A binder to this site on a type II toxin-antitoxin system HicA family toxin from Methanomicrobiales has to cover leucine and aromatic side chains while accommodating the charged and polar groups beside them. The site spans helix and loop, and the binder is a nanobody (VHH). All structures and outcomes here are computed rather than measured, with each effect judged at a predicted interface.

Target sequence: MGTRKNRAIQRALLKKGFQQHNSKDIKLTLYHNGKKTRIVTWVSHGTKEISDKLIGIMAKQLKIEKSEFEDLVDCALSEQGLIDIYLDRWIQF

Starting nanobody: QLQLVESGGGLVQAGGSMRLSCAASRNIAYDALGWHRQAPGKQRELVAKIVKTNPTYADSVKGRFTISRDNTKNTVYLQMNSLKVEDTAVYYCAALLAYNGEPYWGQGTQVTVSS

Predicted starting complex, target first:
Amino acid sequence: MGTRKNRAIQRALLKKGFQQHNSKDIKLTLYHNGKKTRIVTWVSHGTKEISDKLIGIMAKQLKIEKSEFEDLVDCALSEQGLIDIYLDRWIQF
Amino acid sequence: QLQLVESGGGLVQAGGSMRLSCAASRNIAYDALGWHRQAPGKQRELVAKIVKTNPTYADSVKGRFTISRDNTKNTVYLQMNSLKVEDTAVYYCAALLAYNGEPYWGQGTQVTVSS
């Protein structure tokens, strides 16, 4: 797996119920049914490409597998699909 | 707020069967529902869970236990067959809410399997 565009990851997550908070870094927090969840990930400003290693770190922060993170970004995994993963694995969000 | 109340526990001879029930105070059709158990001196462990229509079991109970639910009665069940002494534990009903991801626990029911 190669790198991915930072802005593409951000846009994809925003479509999946994440909300962005900009500070030193960009914090992306999943909201579900209008409620803030405990599911967060971070990206730095200024980085154009996100490395394969960093994609793995972001997936871990979202408590999913790297392939599932890539499916989420590629729209093969929906917002509801992400919630279903958490329920199926008994992951509190 | 969701309340979960277990019933059906007690003393049973090894090789026997027992059915646990867990009554919920409201609709649970969309939530993840599960049974956990805690034997003396051990950590609480997931025994069975059901999400929508998909049950999952711990290896130690697979083929012997069946989780099911009746959404019209807001009740989840654990049918336990071919019981072993090592199944002796306090059994807890649990839910993880689909709406907001919050977990809820019942107070537990004792199951004792004698040889």

Numbering is sequential along each chain and follows no antibody scheme. Every mutation is in the binder, and each trial is compared with the parent sequence, the best design up to that point.

## Trial 1: position 98

Ala98 in CDR3 lightly contacts target His32, Ile83, Leu87 and Phe93. With p.Ala98Leu, predicted affinity falls sharply. No reliable binding pose emerges, suggesting that leucine is too bulky for this space.

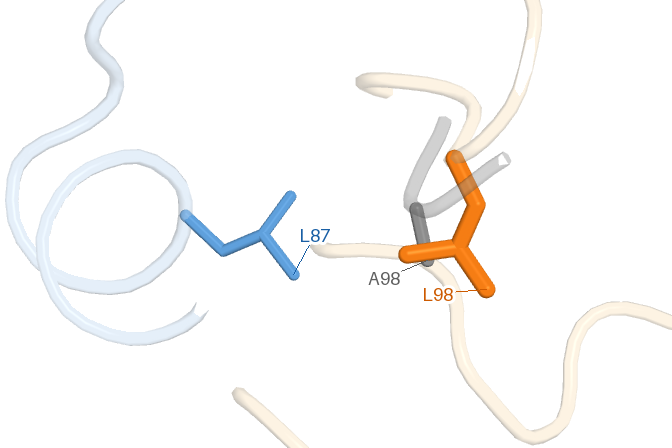
The p.Ala98Leu variant laid onto the parent pose, with the old side chain gray, the new one orange and target Leu87 blue. Here and below, any dashes link polar atoms that lie close in one sampled model; the description keeps to bonds found in a majority of the models.

## Trial 2: position 30

The mutation p.Tyr30Phe removes the hydroxyl from a CDR1 residue that grazes target Leu87. It is predicted to be harmless but brings no gain and is not kept. Phe30 remains peripheral, which may explain the tolerance, while binder Ala98 settles against Leu87.

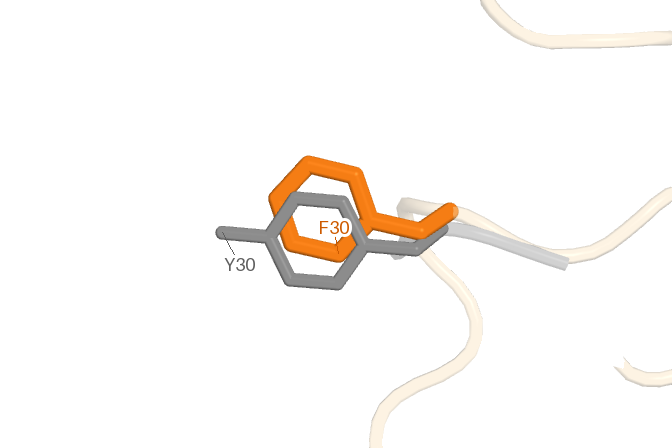
The site of p.Tyr30Phe, with no target residue near enough to draw.

## Trial 3: position 96

Leu96 in CDR3 rests against target Leu87, Trp90 and Gln92. The p.Leu96His variant ranks far worse. It cannot be placed with confidence, probably because a flat, polar imidazole is a poor substitute for leucine on this largely hydrophobic patch.

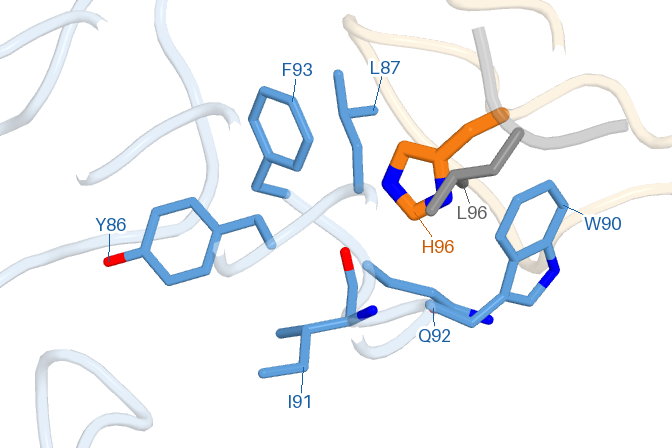
The p.Leu96His site with target Tyr86, Leu87 and Trp90 through Phe93.

## Trial 4: position 95

In p.Ala95Trp, a large indole replaces a CDR3 methyl group in marginal contact with target Trp90. The change is expected to hurt badly. The pose becomes uncertain, and the ring may crowd either the target or the base of its own loop.

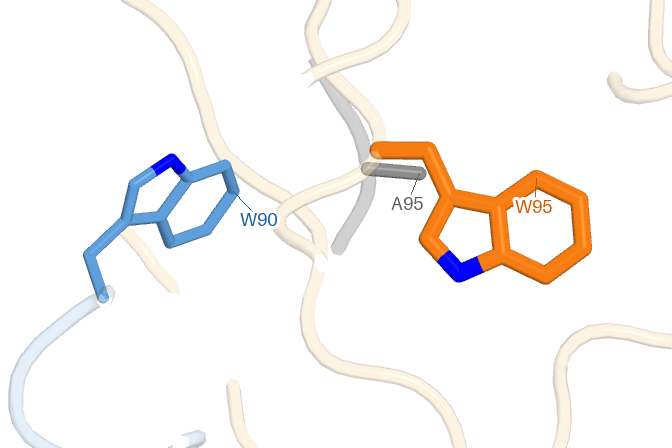
The p.Ala95Trp variant laid onto the parent pose, beside target Trp90.

## Trial 5: position 101

Gly101 in CDR3 brushes target Gln92 and Phe93. Adding a side chain through p.Gly101Ser makes predicted affinity fall steeply. No dependable pose results; the loop may need glycine's backbone freedom or the close approach it allows.

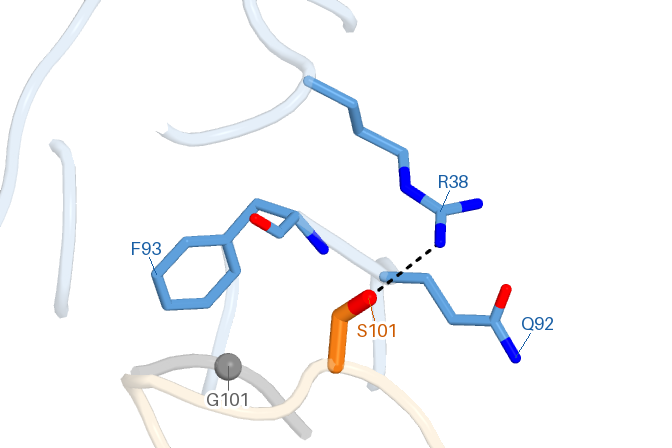
The p.Gly101Ser site with target Arg38, Gln92 and Phe93.

## Trial 6: position 98

The mutation p.Ala98Phe puts an aromatic ring where alanine skims target His32, Ile83, Leu87 and Phe93. The variant ranks worse and lacks a reliable pose. Crowding is again plausible, although the larger phenylalanine costs less than leucine, so shape may also matter.

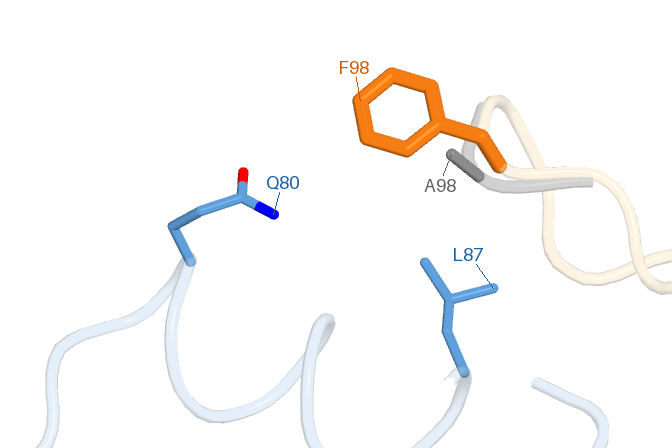
The p.Ala98Phe site with target Gln80 and Leu87.

## Trial 7: positions 33 and 99

The pair p.Leu33Met/p.Tyr99Ser alters CDR1 and CDR3. Leu33 hardly reaches target Trp90, while Tyr99 lies against target Asn33 and makes a backbone hydrogen bond to it. Predicted affinity rises, and this variant becomes the parent sequence.

Ser99 keeps the hydrogen bond without the packing. Binder Leu96 now also meets target Ile91, and binder Glu102 forms a salt bridge with target Arg38. CDR3 may be better seated, but neither mutation can be credited alone.

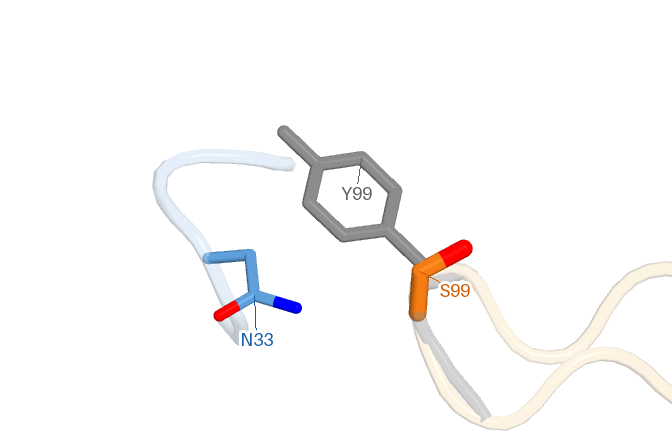
The p.Tyr99Ser site with target Asn33.

## Trial 8: position 99

Ser99 holds the backbone hydrogen bond to target Asn33. Replacing it through p.Ser99Pro is predicted to be very harmful, leaving no trustworthy pose. Proline lacks an amide hydrogen and restricts the backbone, either of which could disrupt that bond.

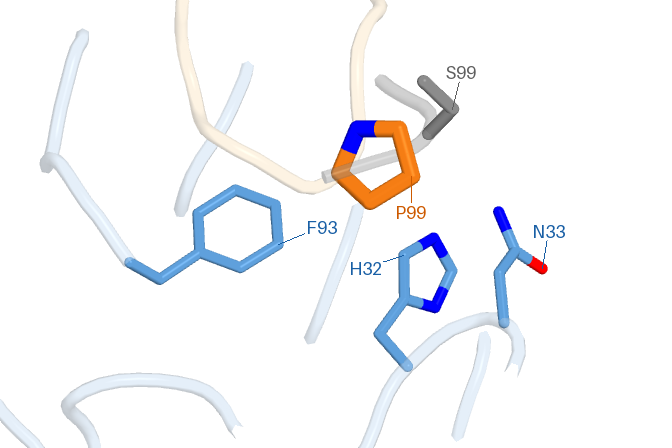
The p.Ser99Pro site with target His32, Asn33 and Phe93.

## Trial 9: position 103

Pro103 in CDR3 sits against target Gln92. The p.Pro103Val variant ranks better and is carried forward. Valine keeps that contact, while binder Leu96 loses its packing with target Ile91. The contacts do not explain the gain, though a less constrained backbone may contribute.

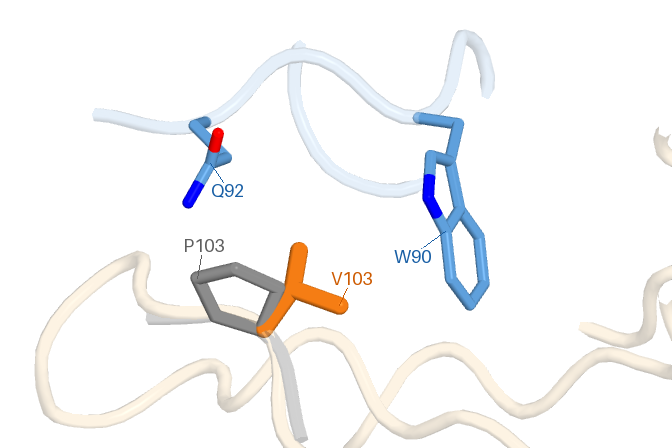
The p.Pro103Val site with target Trp90 and Gln92.

## Trial 10: position 100

The mutation p.Asn100Ile replaces a polar CDR3 residue that just reaches target Phe93. Predicted affinity is essentially unchanged, and the parent sequence stays. Ile100 leans on target Lys35 and makes a backbone hydrogen bond to it, but these contacts apparently bring little net benefit.

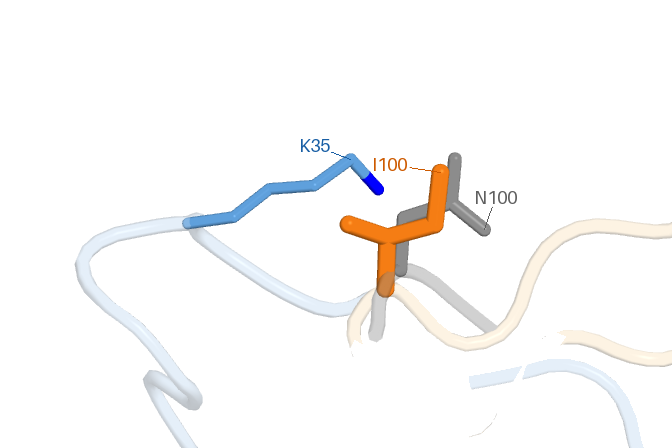
The p.Asn100Ile site with target Lys35.

## Trial 11: position 94

Ala94, at the start of CDR3, presses against target Trp90. Enlarging it with p.Ala94Tyr is expected to hurt greatly. Tyr94 still contacts Trp90, and binder Leu96 regains target Ile91, so the contacts do not account for the loss. Strain from fitting a second ring beside the tryptophan is one possibility.

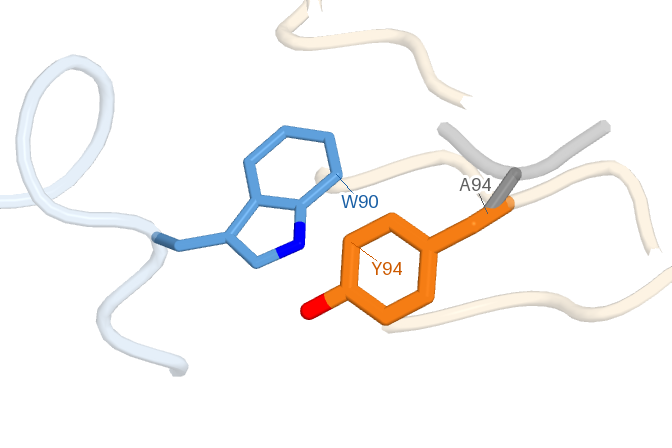
The p.Ala94Tyr site with target Trp90.

## Trial 12: positions 96 and 101

Two conservative changes are combined in p.Leu96Ile/p.Gly101Ala. Leu96 contacts target Leu87, Trp90 and Gln92, and in this parent Gly101 shares a backbone-to-backbone hydrogen bond with target Phe93. The variant ranks far worse, with no reliable pose. Losing glycine could suffice, as trial 5 suggests, but isoleucine's different branching may also fit poorly.

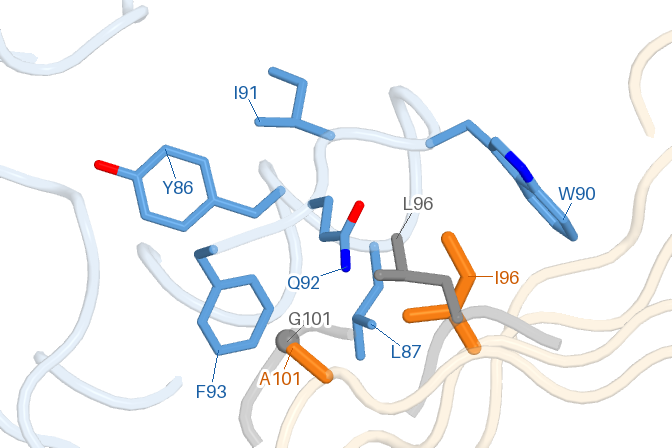
The p.Leu96Ile/p.Gly101Ala sites with target Tyr86, Leu87 and Trp90 through Phe93.

## Trial 13: position 98

Ala98 now nestles against target Leu87, and p.Ala98Ser adds a hydroxyl to it. The variant ranks about level with the parent and is not adopted. Serine preserves the contact, which suggests that small size matters more here than hydrophobicity.

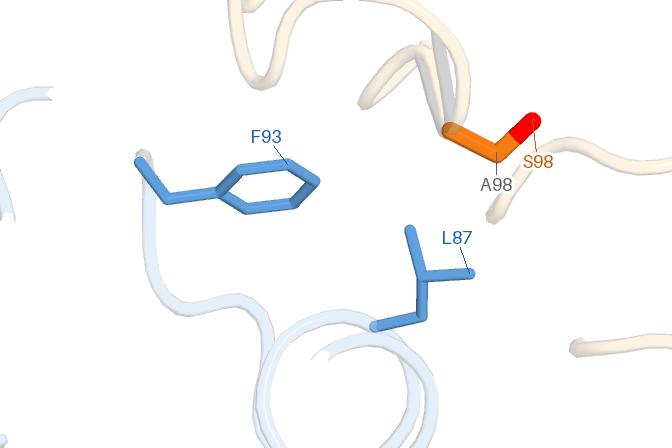
The p.Ala98Ser site with target Leu87 and Phe93.

## Trial 14: position 34

Gly34 in CDR1 makes only faint contact with target Trp90. Predicted affinity falls a long way with p.Gly34Tyr. The complex is not confidently modelled, perhaps because tyrosine fills space that Trp90 needs.

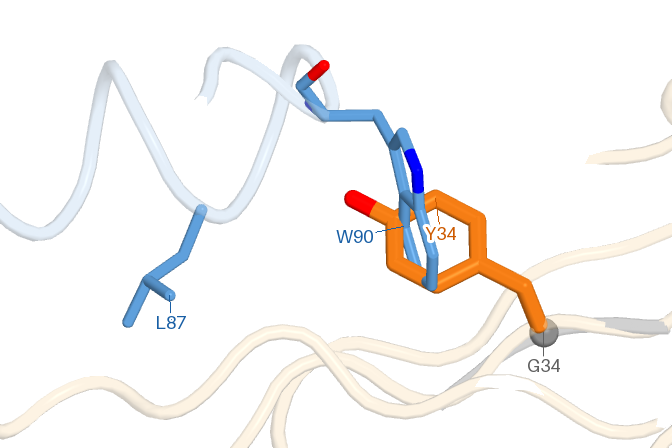
The p.Gly34Tyr variant laid onto the parent pose, with target Leu87 and Trp90.

## Trial 15: position 51

The mutation p.Val51Tyr enlarges a CDR2 side chain that rests on target Leu87. It is predicted to be helpful and enters the parent sequence.

Tyr51 lies along target Asp84, Leu87 and Asp88 and hydrogen-bonds to Asp84. Binder Lys49 gains packing with target Arg89, binder Asn54 a hydrogen bond to target Asp88, and binder Ala98 a backbone hydrogen bond to target His32. Tyrosine probably suits this helix because its ring covers the leucine while its hydroxyl reaches a carboxylate.

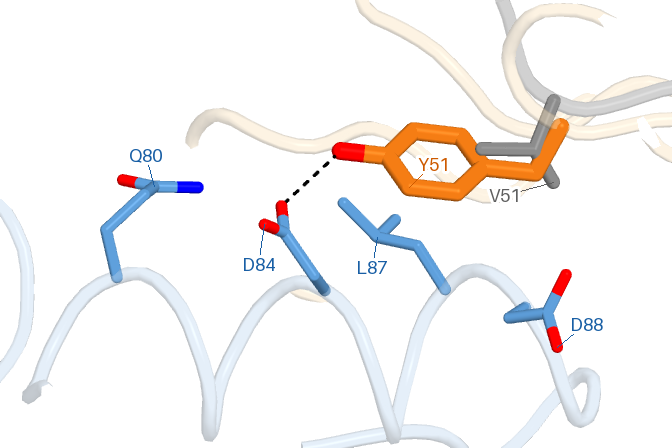
The p.Val51Tyr site with target Gln80, Asp84, Leu87 and Asp88.

## Trial 16: positions 33 and 94

Both residues changed in p.Met33Ile/p.Ala94Tyr contact target Trp90, Met33 marginally and Ala94 closely. The pair is predicted to be very harmful. Ile33 and Tyr94 keep those contacts, but binder His36 loses its packing with Trp90, as does binder Lys49 with target Arg89. Tyr94 is the likely cause, given trial 11; the effect of Ile33 is unresolved.

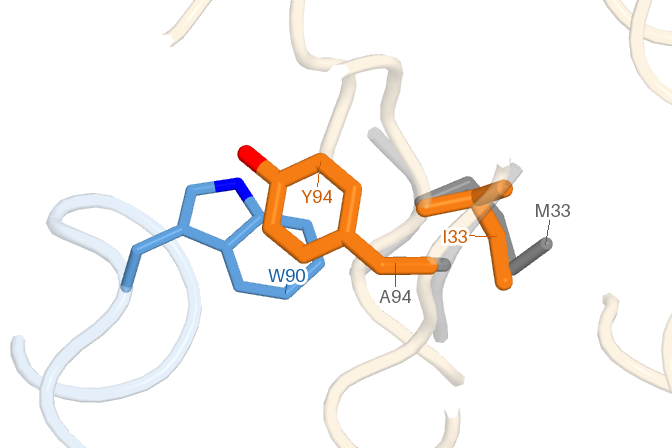
The p.Met33Ile/p.Ala94Tyr sites with target Trp90.

## The resulting design and the site's preferences

The best design is that of trial 15, carrying p.Leu33Met/p.Val51Tyr/p.Tyr99Ser/p.Pro103Val. It ranks far better than the start, and its interface is predicted with confidence.

Final nanobody: QLQLVESGGGLVQAGGSMRLSCAASRNIAYDAMGWHRQAPGKQRELVAKIYKTNPTYADSVKGRFTISRDNTKNTVYLQMNSLKVEDTAVYYCAALLASNGEVYWGQGTQVTVSS

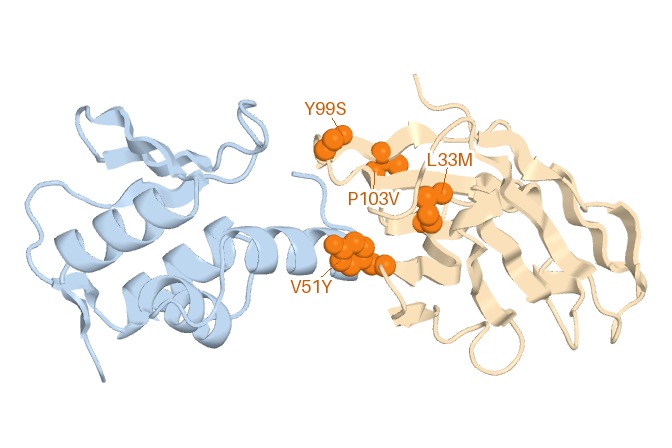
The whole final complex, with the target pale blue, the binder pale orange and side chains that differ from the start as orange spheres.

The predictions favor a binder that covers target Leu87 and Trp90 while leaving room for the tryptophan. Binder Ala32 and Leu96 contact both, and framework His36 joins Lys49, Ala94 and Val103 around Trp90. The preferred pattern is leucine at 96, valine over proline at 103, and small residues at 34, 94 and 95.

Around this core, the models favor polar partners. In CDR2, Tyr51 and Lys52 engage target Asp84, while Asn54 and Lys49 hydrogen-bond to target Asp88. In CDR3, Glu102 pairs with target Arg38, and positions 98, 99 and 101 make backbone hydrogen bonds with target His32, Asn33 and Phe93. Alanine or serine suits 98, serine serves at 99, and glycine is preferred at 101.

The predictions argue against bulky side chains at binder positions 34, 94, 95 and 98, histidine at 96, proline at 99 and replacement of Gly101. A light contact does not imply spare room: among the positions given a new aromatic ring, only 51, facing the target helix, is expected to benefit.